A nanobody against a ParE-like toxin

An arginine stands among the hydrophobic side chains of a helix in the ParE-like toxin of Caenispirillum bisanense, part of a type II toxin-antitoxin system. That helix, a second one and the nearby N-terminal strand formed the site for a nanobody binder. None of the designs was made or assayed, and all structures and binding effects are computed predictions.

Target sequence: MTHLVALPRFQKAAKKMRPAEKAALHDAIRAVVADPAVGDMKVGDLAGTRVHKYRYQATQMLLAYSVSDDGGTITLQAIGTHENFYRDLKRD

Starting nanobody: QVQLQESGGGLVQPGGSLRLSCAASGTIADILVLGWYRQAPGKERELVASIWDNGNANYAESVEGRFTISRDNVKNTLYLQMNSLKPEDTAMYYCRDVITDSWGQGTQVTVSS

The predicted pose of the binder on its target:
Amino acid sequence: MTHLVALPRFQKAAKKMRPAEKAALHDAIRAVVADPAVGDMKVGDLAGTRVHKYRYQATQMLLAYSVSDDGGTITLQAIGTHENFYRDLKRD
Amino acid sequence: QVQLQESGGGLVQPGGSLRLSCAASGTIADILVLGWYRQAPGKERELVASIWDNGNANYAESVEGRFTISRDNVKNTLYLQMNSLKPEDTAMYYCRDVITDSWGQGTQVTVSS
Repeated sequence: MTHLVALPRFQKAAKKMRPAEKAALHDAIRAVVADPAVGDMKVGDLAGTRVHKYRYQATQMLLAYSVSDDGGTITLQAIGTHENFYRDLKRD
Repeated sequence: QVQLQESGGGLVQPGGSLRLSCAASGTIADILVLGWYRQAPGKERELVASIWDNGNANYAESVEGRFTISRDNVKNTLYLQMNSLKPEDTAMYYCRDVITDSWGQGTQVTVSS
């Protein structure tokens, strides 16, 4: 089925999450797996990256990921809020 | 943060079987994807099998048909049933929470006549 790869930046953020926050992240990941095109495709320096927006309590969260050409692998790149998310993502 | 600990390794003859266990300090049902990995001497660590919280499993080609990954949320344990063992399966075996990159300390499996 779908192969899931997680990059270090994503894993570091996920490791810090409390249980309820992680549960919301897991639901966001399930949504991406169910429909890999759900996230907005980015352009320019972030070409090939999709960003899926989801809500945790009052906060809008961003999940950056990419999908392999055959659709069989989803790479989880980062999680965050809008301001620091794009800045940090571009630094990689 | 979940703590993971492997057990069940040992010395076994070719063609034999072993079942590895991975105990978790937290709730395994809250872990989206768990995996078994192995590292043979002089080689890089490689994926053996992974399993999602809904039970969907993936296997490396080298072990498909011989190994079975499973999780038991009641016993809070991840398992790897290894059948028809070969000398090439000799390695240190680790369990891992794929999302957080949390690893156990490993259990040794040695397949030798």

Residues are numbered sequentially along each chain, not by an antibody scheme. At the start, the binder's L32 in CDR1 lay against target H26 and I29. In CDR2, W52 covered target L4 and V33, and D53 formed a salt bridge with the arginine, R30. In CDR3, I99 rested on target F10, T100 on K15 and D101 on Q11, while the backbone of V98 hydrogen-bonded to Q11. Replacements always refer to the binder, and each trial was built on and compared with the best design so far, called the baseline.

The first trial combined L32A and D101E, and predicted affinity fell sharply. The variant could not be placed reliably on the target. Alanine probably reached less of target H26 and I29 than leucine had, but the longer acid beside Q11 may also have contributed.

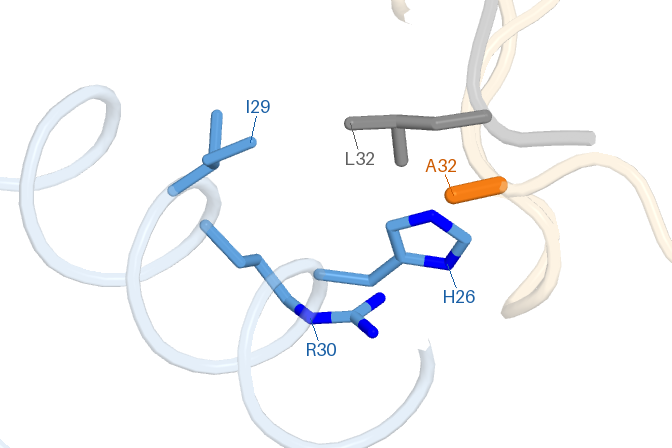
L32A beside target H26, I29 and R30, with the old side chain in gray, the new in orange and target residues in blue. Dashes in these pictures mark polar contacts in a single prediction; some don't hold up in repeat predictions, and the text doesn't count them.

With D30T and L32Q, the modelled affinity was left much lower. Binder D30 had only grazed target H26, whereas L32 had packed against the helix, so a polar amide at 32 was the likelier cause. No dependable pose emerged to check this.

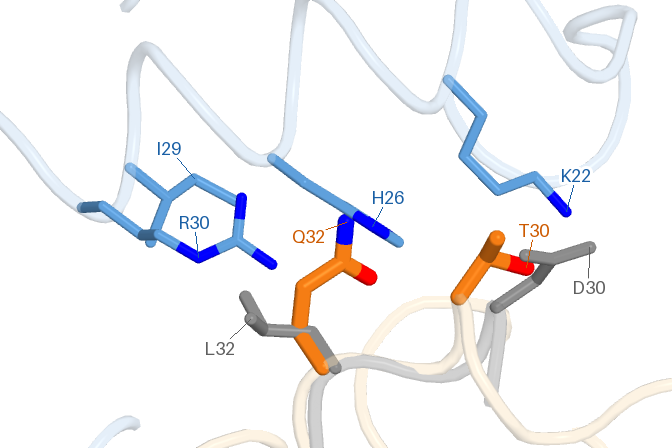
L32Q and D30T laid onto the earlier pose, near target K22, H26, I29 and R30.

The T100G variant was predicted to bind about as well as the baseline. Threonine's packing on target K15 disappeared, and the backbone hydrogen bond to Q11 passed from binder V98 to G100. The binder's D101 gained a salt bridge with K15, and I99 reached target A6. These changes apparently balanced, and threonine was kept.

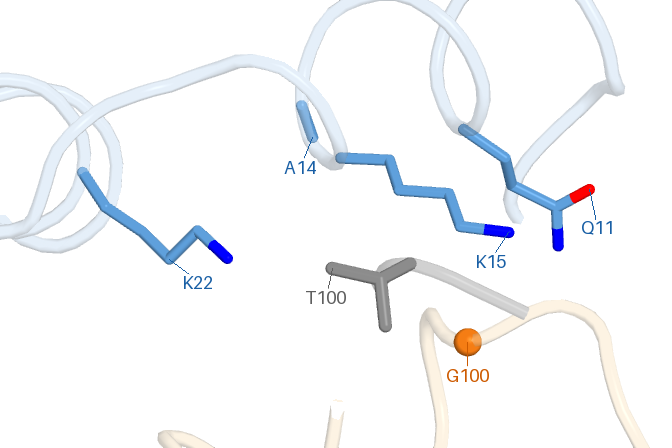
T100G with target Q11, A14, K15 and K22.

D53Y appeared to impair predicted binding severely. Aspartate had paired with target R30, which a bulky, neutral tyrosine could not do in the same way, and no convincing complex formed in the model. As the only replacement, it pointed to a need for negative charge, small size or both.

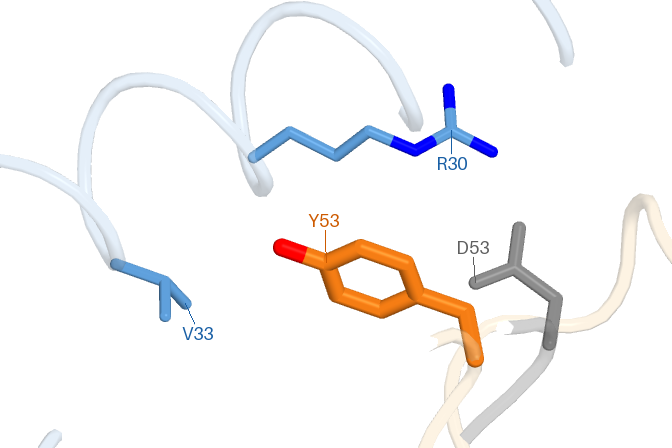
D53Y with target R30 and V33.

N58P, R96N and S102N came together, and predicted affinity went up. Binder N58 had just brushed target M1 and T2, but proline's ring packed on both and on H3. Positions 96 and 102 gave up faint contacts with target Q11 and K15, while binder I99 reached target I29 and the backbone of T100 bonded to Q11. Fuller coverage of the N-terminus may have helped, although no replacement was isolated. All three entered the baseline.

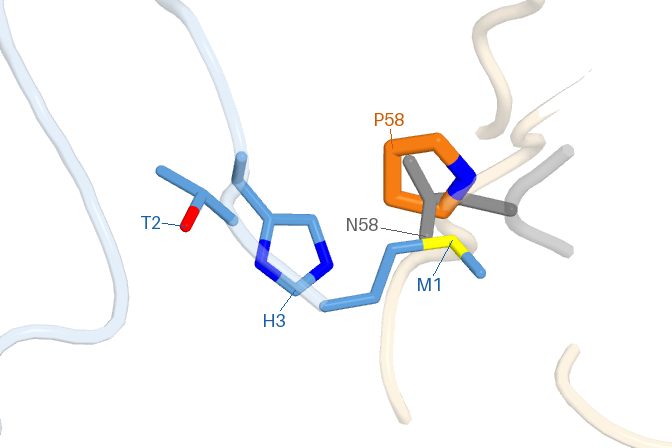
N58P with target M1, T2 and H3.

It seemed from the model that L32I with Y59L left affinity far lower. Leucine at 32 had by now been touching target H26, I29 and R30, and isoleucine, which branches nearer the backbone, missed I29. Position 59 also lost its backbone hydrogen bond to target H3 and scarcely met that residue. Either loss could have mattered.

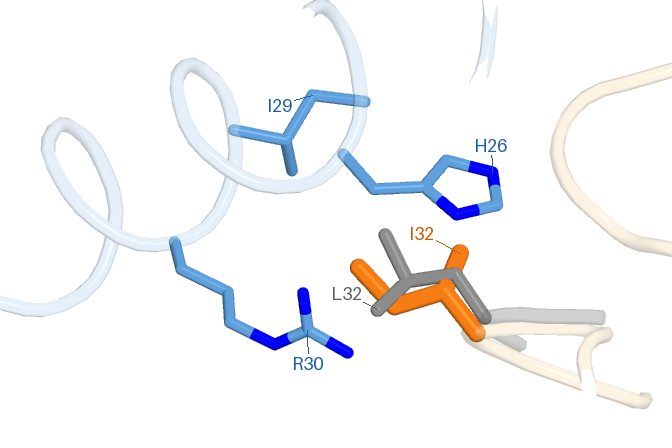
L32I with target H26, I29 and R30.

Versus the baseline, the variant with W52R and D101N was predicted to be the stronger binder. The contacts did not explain this. Arginine gave up tryptophan's packing on target L4 and V33 and put a positive charge near R30. N101 stayed on target Q11 but lost the backbone hydrogen bond that D101 had made to K15. Binder I99 also left target I29, and T100 lost its bond to Q11 and its contact with A14. Both replacements were carried forward.

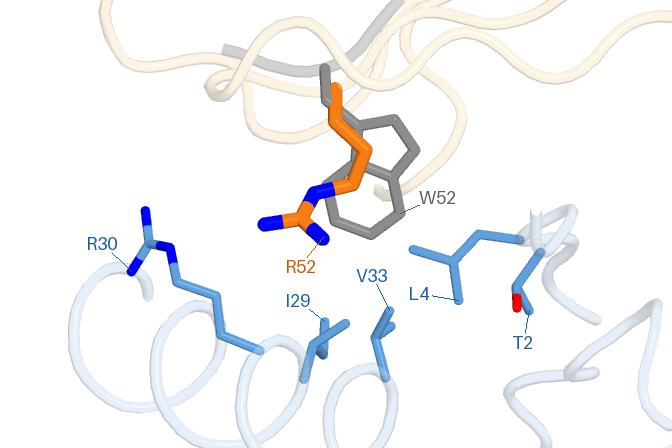
W52R with target T2, L4, I29, R30 and V33.

R52A with P58A appeared to weaken computed binding. Alanine at 52 removed the like charge near target R30 but made no lasting contact of its own. At 58, alanine kept only H3 of the target residues that proline had covered, and binder N56 slipped off M1. The smaller side chains probably covered too little surface.

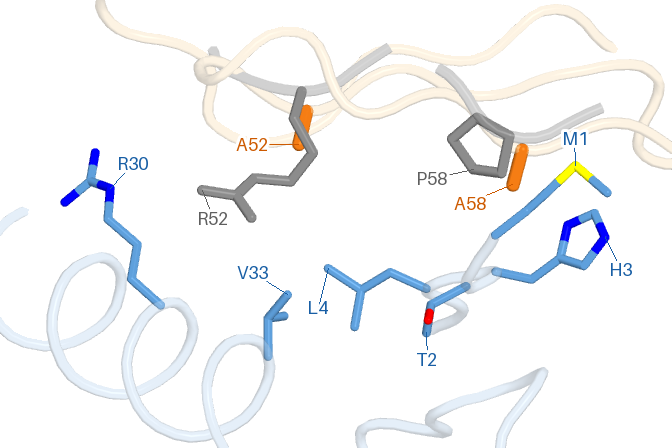
P58A and R52A with target M1, T2, H3, L4, R30 and V33.

Predicted affinity dropped steeply for the combination of D30E, L32Q and T100S, which had no reliable pose. Binder D30 had been marginal, and T100 had earlier given way to glycine at little apparent cost. Suspicion therefore fell on the loss of leucine from target H26, I29 and R30.

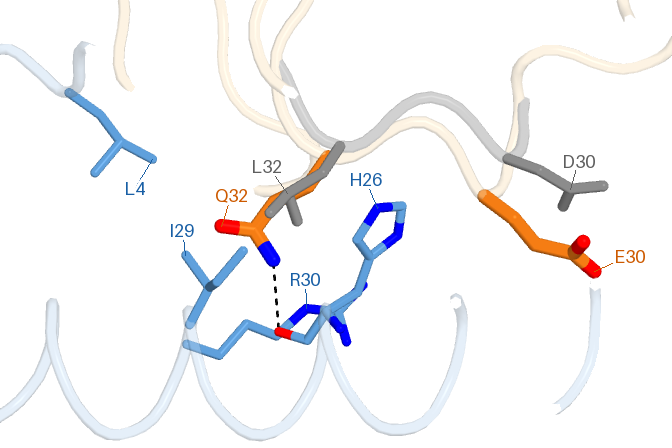
L32Q and D30E with target L4, H26, I29 and R30.

R52I alone left the modelled affinity higher. Isoleucine removed the positive charge beside target R30 and restored packing on L4 and V33, a plausible double benefit on this nonpolar patch. Binder L47 also reached target H3, and N56 packed on T2 and hydrogen-bonded to its backbone, although P58 left M1. I52 joined the baseline.

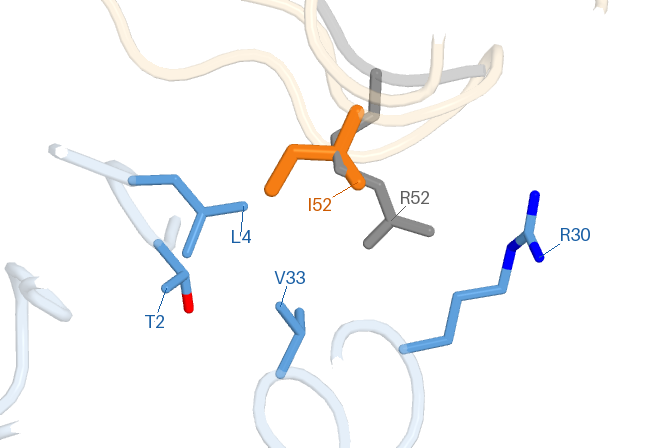
R52I with target T2, L4, R30 and V33.

The I52T variant was predicted to be a weaker binder than the baseline. Threonine branches as isoleucine does but is shorter and bears a hydroxyl. It lost target V33 and only skimmed L4, and the packing of binder L47 on H3 and N56 on T2 lapsed. Branching alone was evidently not enough without nonpolar reach.

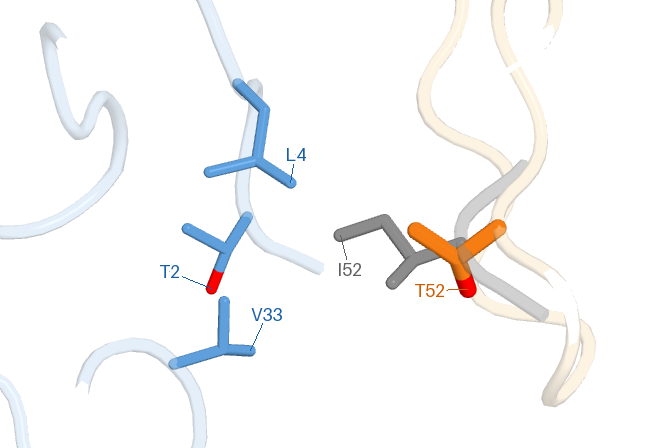
I52T with target T2, L4 and V33.

L32Q with I99L appeared to damage predicted binding badly. The pair altered both the leucine on the target's H26, I29 and R30 and the isoleucine on its F10, and no trustworthy pose remained. Since L32Q had accompanied large predicted losses before, little could be concluded about leucine at 99.

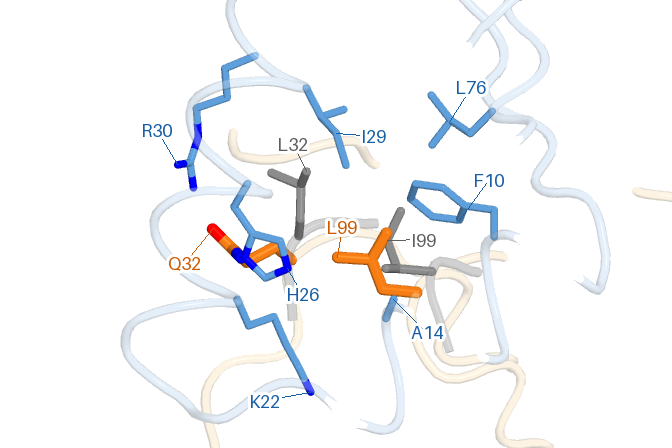
I99L and L32Q laid onto the earlier pose, near target F10, H26, I29, R30 and L76.

For V98Q with T100G, predicted affinity went down. Glutamine kept the backbone hydrogen bond to target Q11 and added packing on V5, but glycine hardly touched K15. Binder P58 regained target M1, while N56 lost its packing on T2. T100G alone had been roughly neutral, so the cost may have come from V98Q or from losing threonine in this altered baseline.

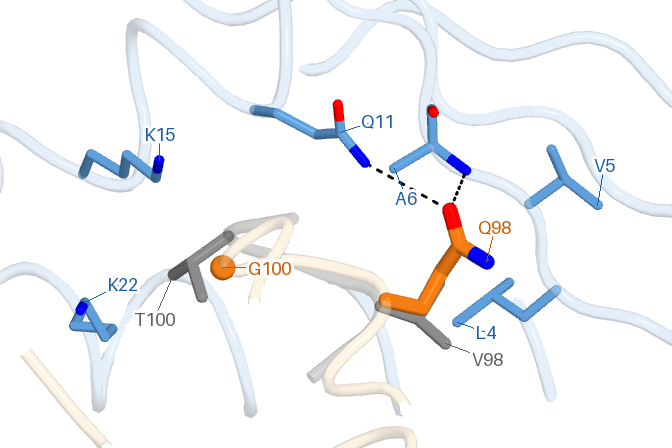
V98Q and T100G with target L4, V5, A6, Q11, K15 and K22.

N56D with P58N seemed to raise the computed affinity. D56 kept the contact with target M1 and the hydrogen bond to the T2 backbone, and its charge may have suited the nearby amino terminus. N58, the starting residue, now hydrogen-bonded to target H3 as well as packing on it. Binder I52 traded target V33 for T2, T100 regained A14, and L47 left H3. The pair was carried forward, its separate contributions unknown.

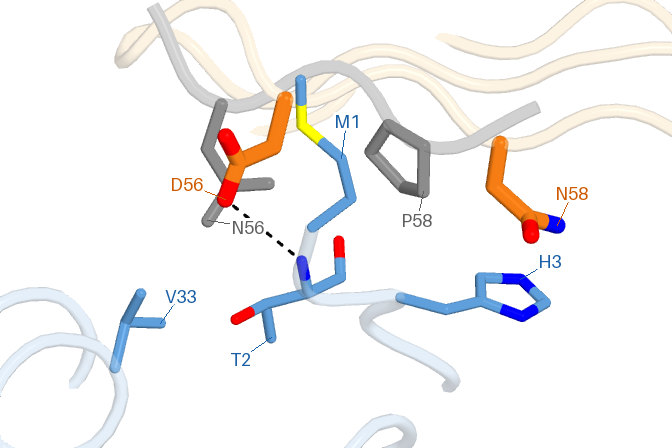
N56D and P58N with target M1, T2, H3 and V33.

Against that baseline, the variant with L32F, D56N and N58S was predicted to bind far more weakly. Phenylalanine touched the same target residues as leucine, and S58 still bonded to H3 while shifting its packing to M1. However, N56 lacked the bond to the T2 backbone, I52 lost T2 and L4, and T100 lost A14, although L47 regained H3. The larger ring may have displaced the binder, but the CDR2 replacements could also have been responsible.

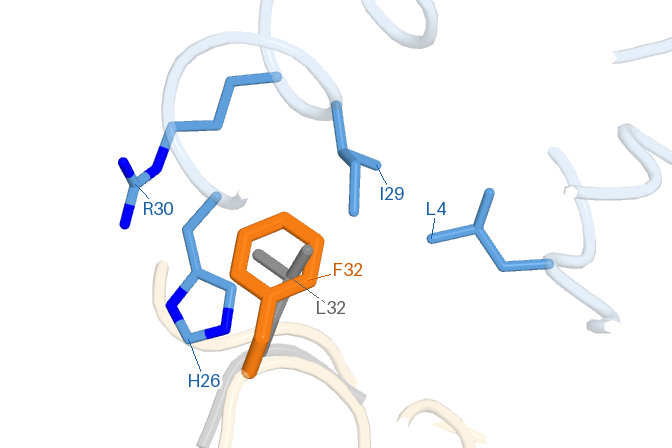
L32F with target L4, H26, I29 and R30.

L32R, D56N and T100M together appeared to impair predicted binding heavily, leaving no credible pose. Arginine would have brought a positive charge to where leucine had packed on target R30. The trial also removed the acid beside target M1 and put a longer side chain by A14 and K15, so the cause remained uncertain.

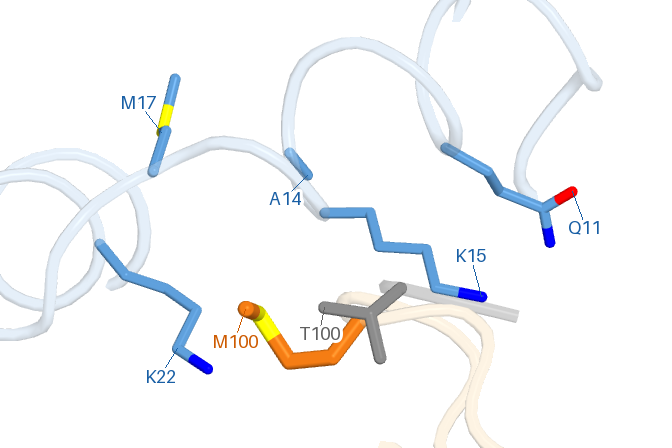
T100M laid onto the earlier pose, near target Q11, A14, K15, M17 and K22.

The best design overall was the one produced by N56D and P58N. It differed from the start by W52I, N56D, R96N, D101N and S102N, had a confidently modelled interface and was predicted to bind far better.

Final nanobody: QVQLQESGGGLVQPGGSLRLSCAASGTIADILVLGWYRQAPGKERELVASIIDNGDANYAESVEGRFTISRDNVKNTLYLQMNSLKPEDTAMYYCNDVITNNWGQGTQVTVSS

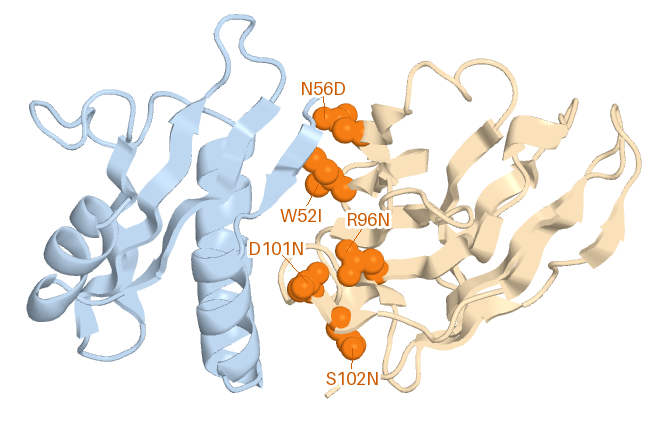
The final complex, with the target in pale blue, the binder in pale orange and side chains that differ from the start as orange spheres.

For this target, the predictions favored leucine at binder position 32 against H26, I29 and R30, and aspartate at 53 to pair with R30. Tyrosine at 53 brought a large predicted loss, as did every variant with alanine, glutamine, isoleucine, phenylalanine or arginine at 32, although that position was never changed alone. At 52 they favored a nonpolar side chain reaching target L4, with isoleucine ahead of both positively charged arginine and short, polar threonine.

Along the target's N-terminus, the preferred arrangement was a pair of small polar residues, D56 bonding to the T2 backbone and N58 to H3, with the binder's V33 packed on target L4. On the other helix, the best design kept the V98 backbone and N101 at target Q11, I99 on F10, and T100 on A14 and K15, though the evidence for those particular side chains was thinner.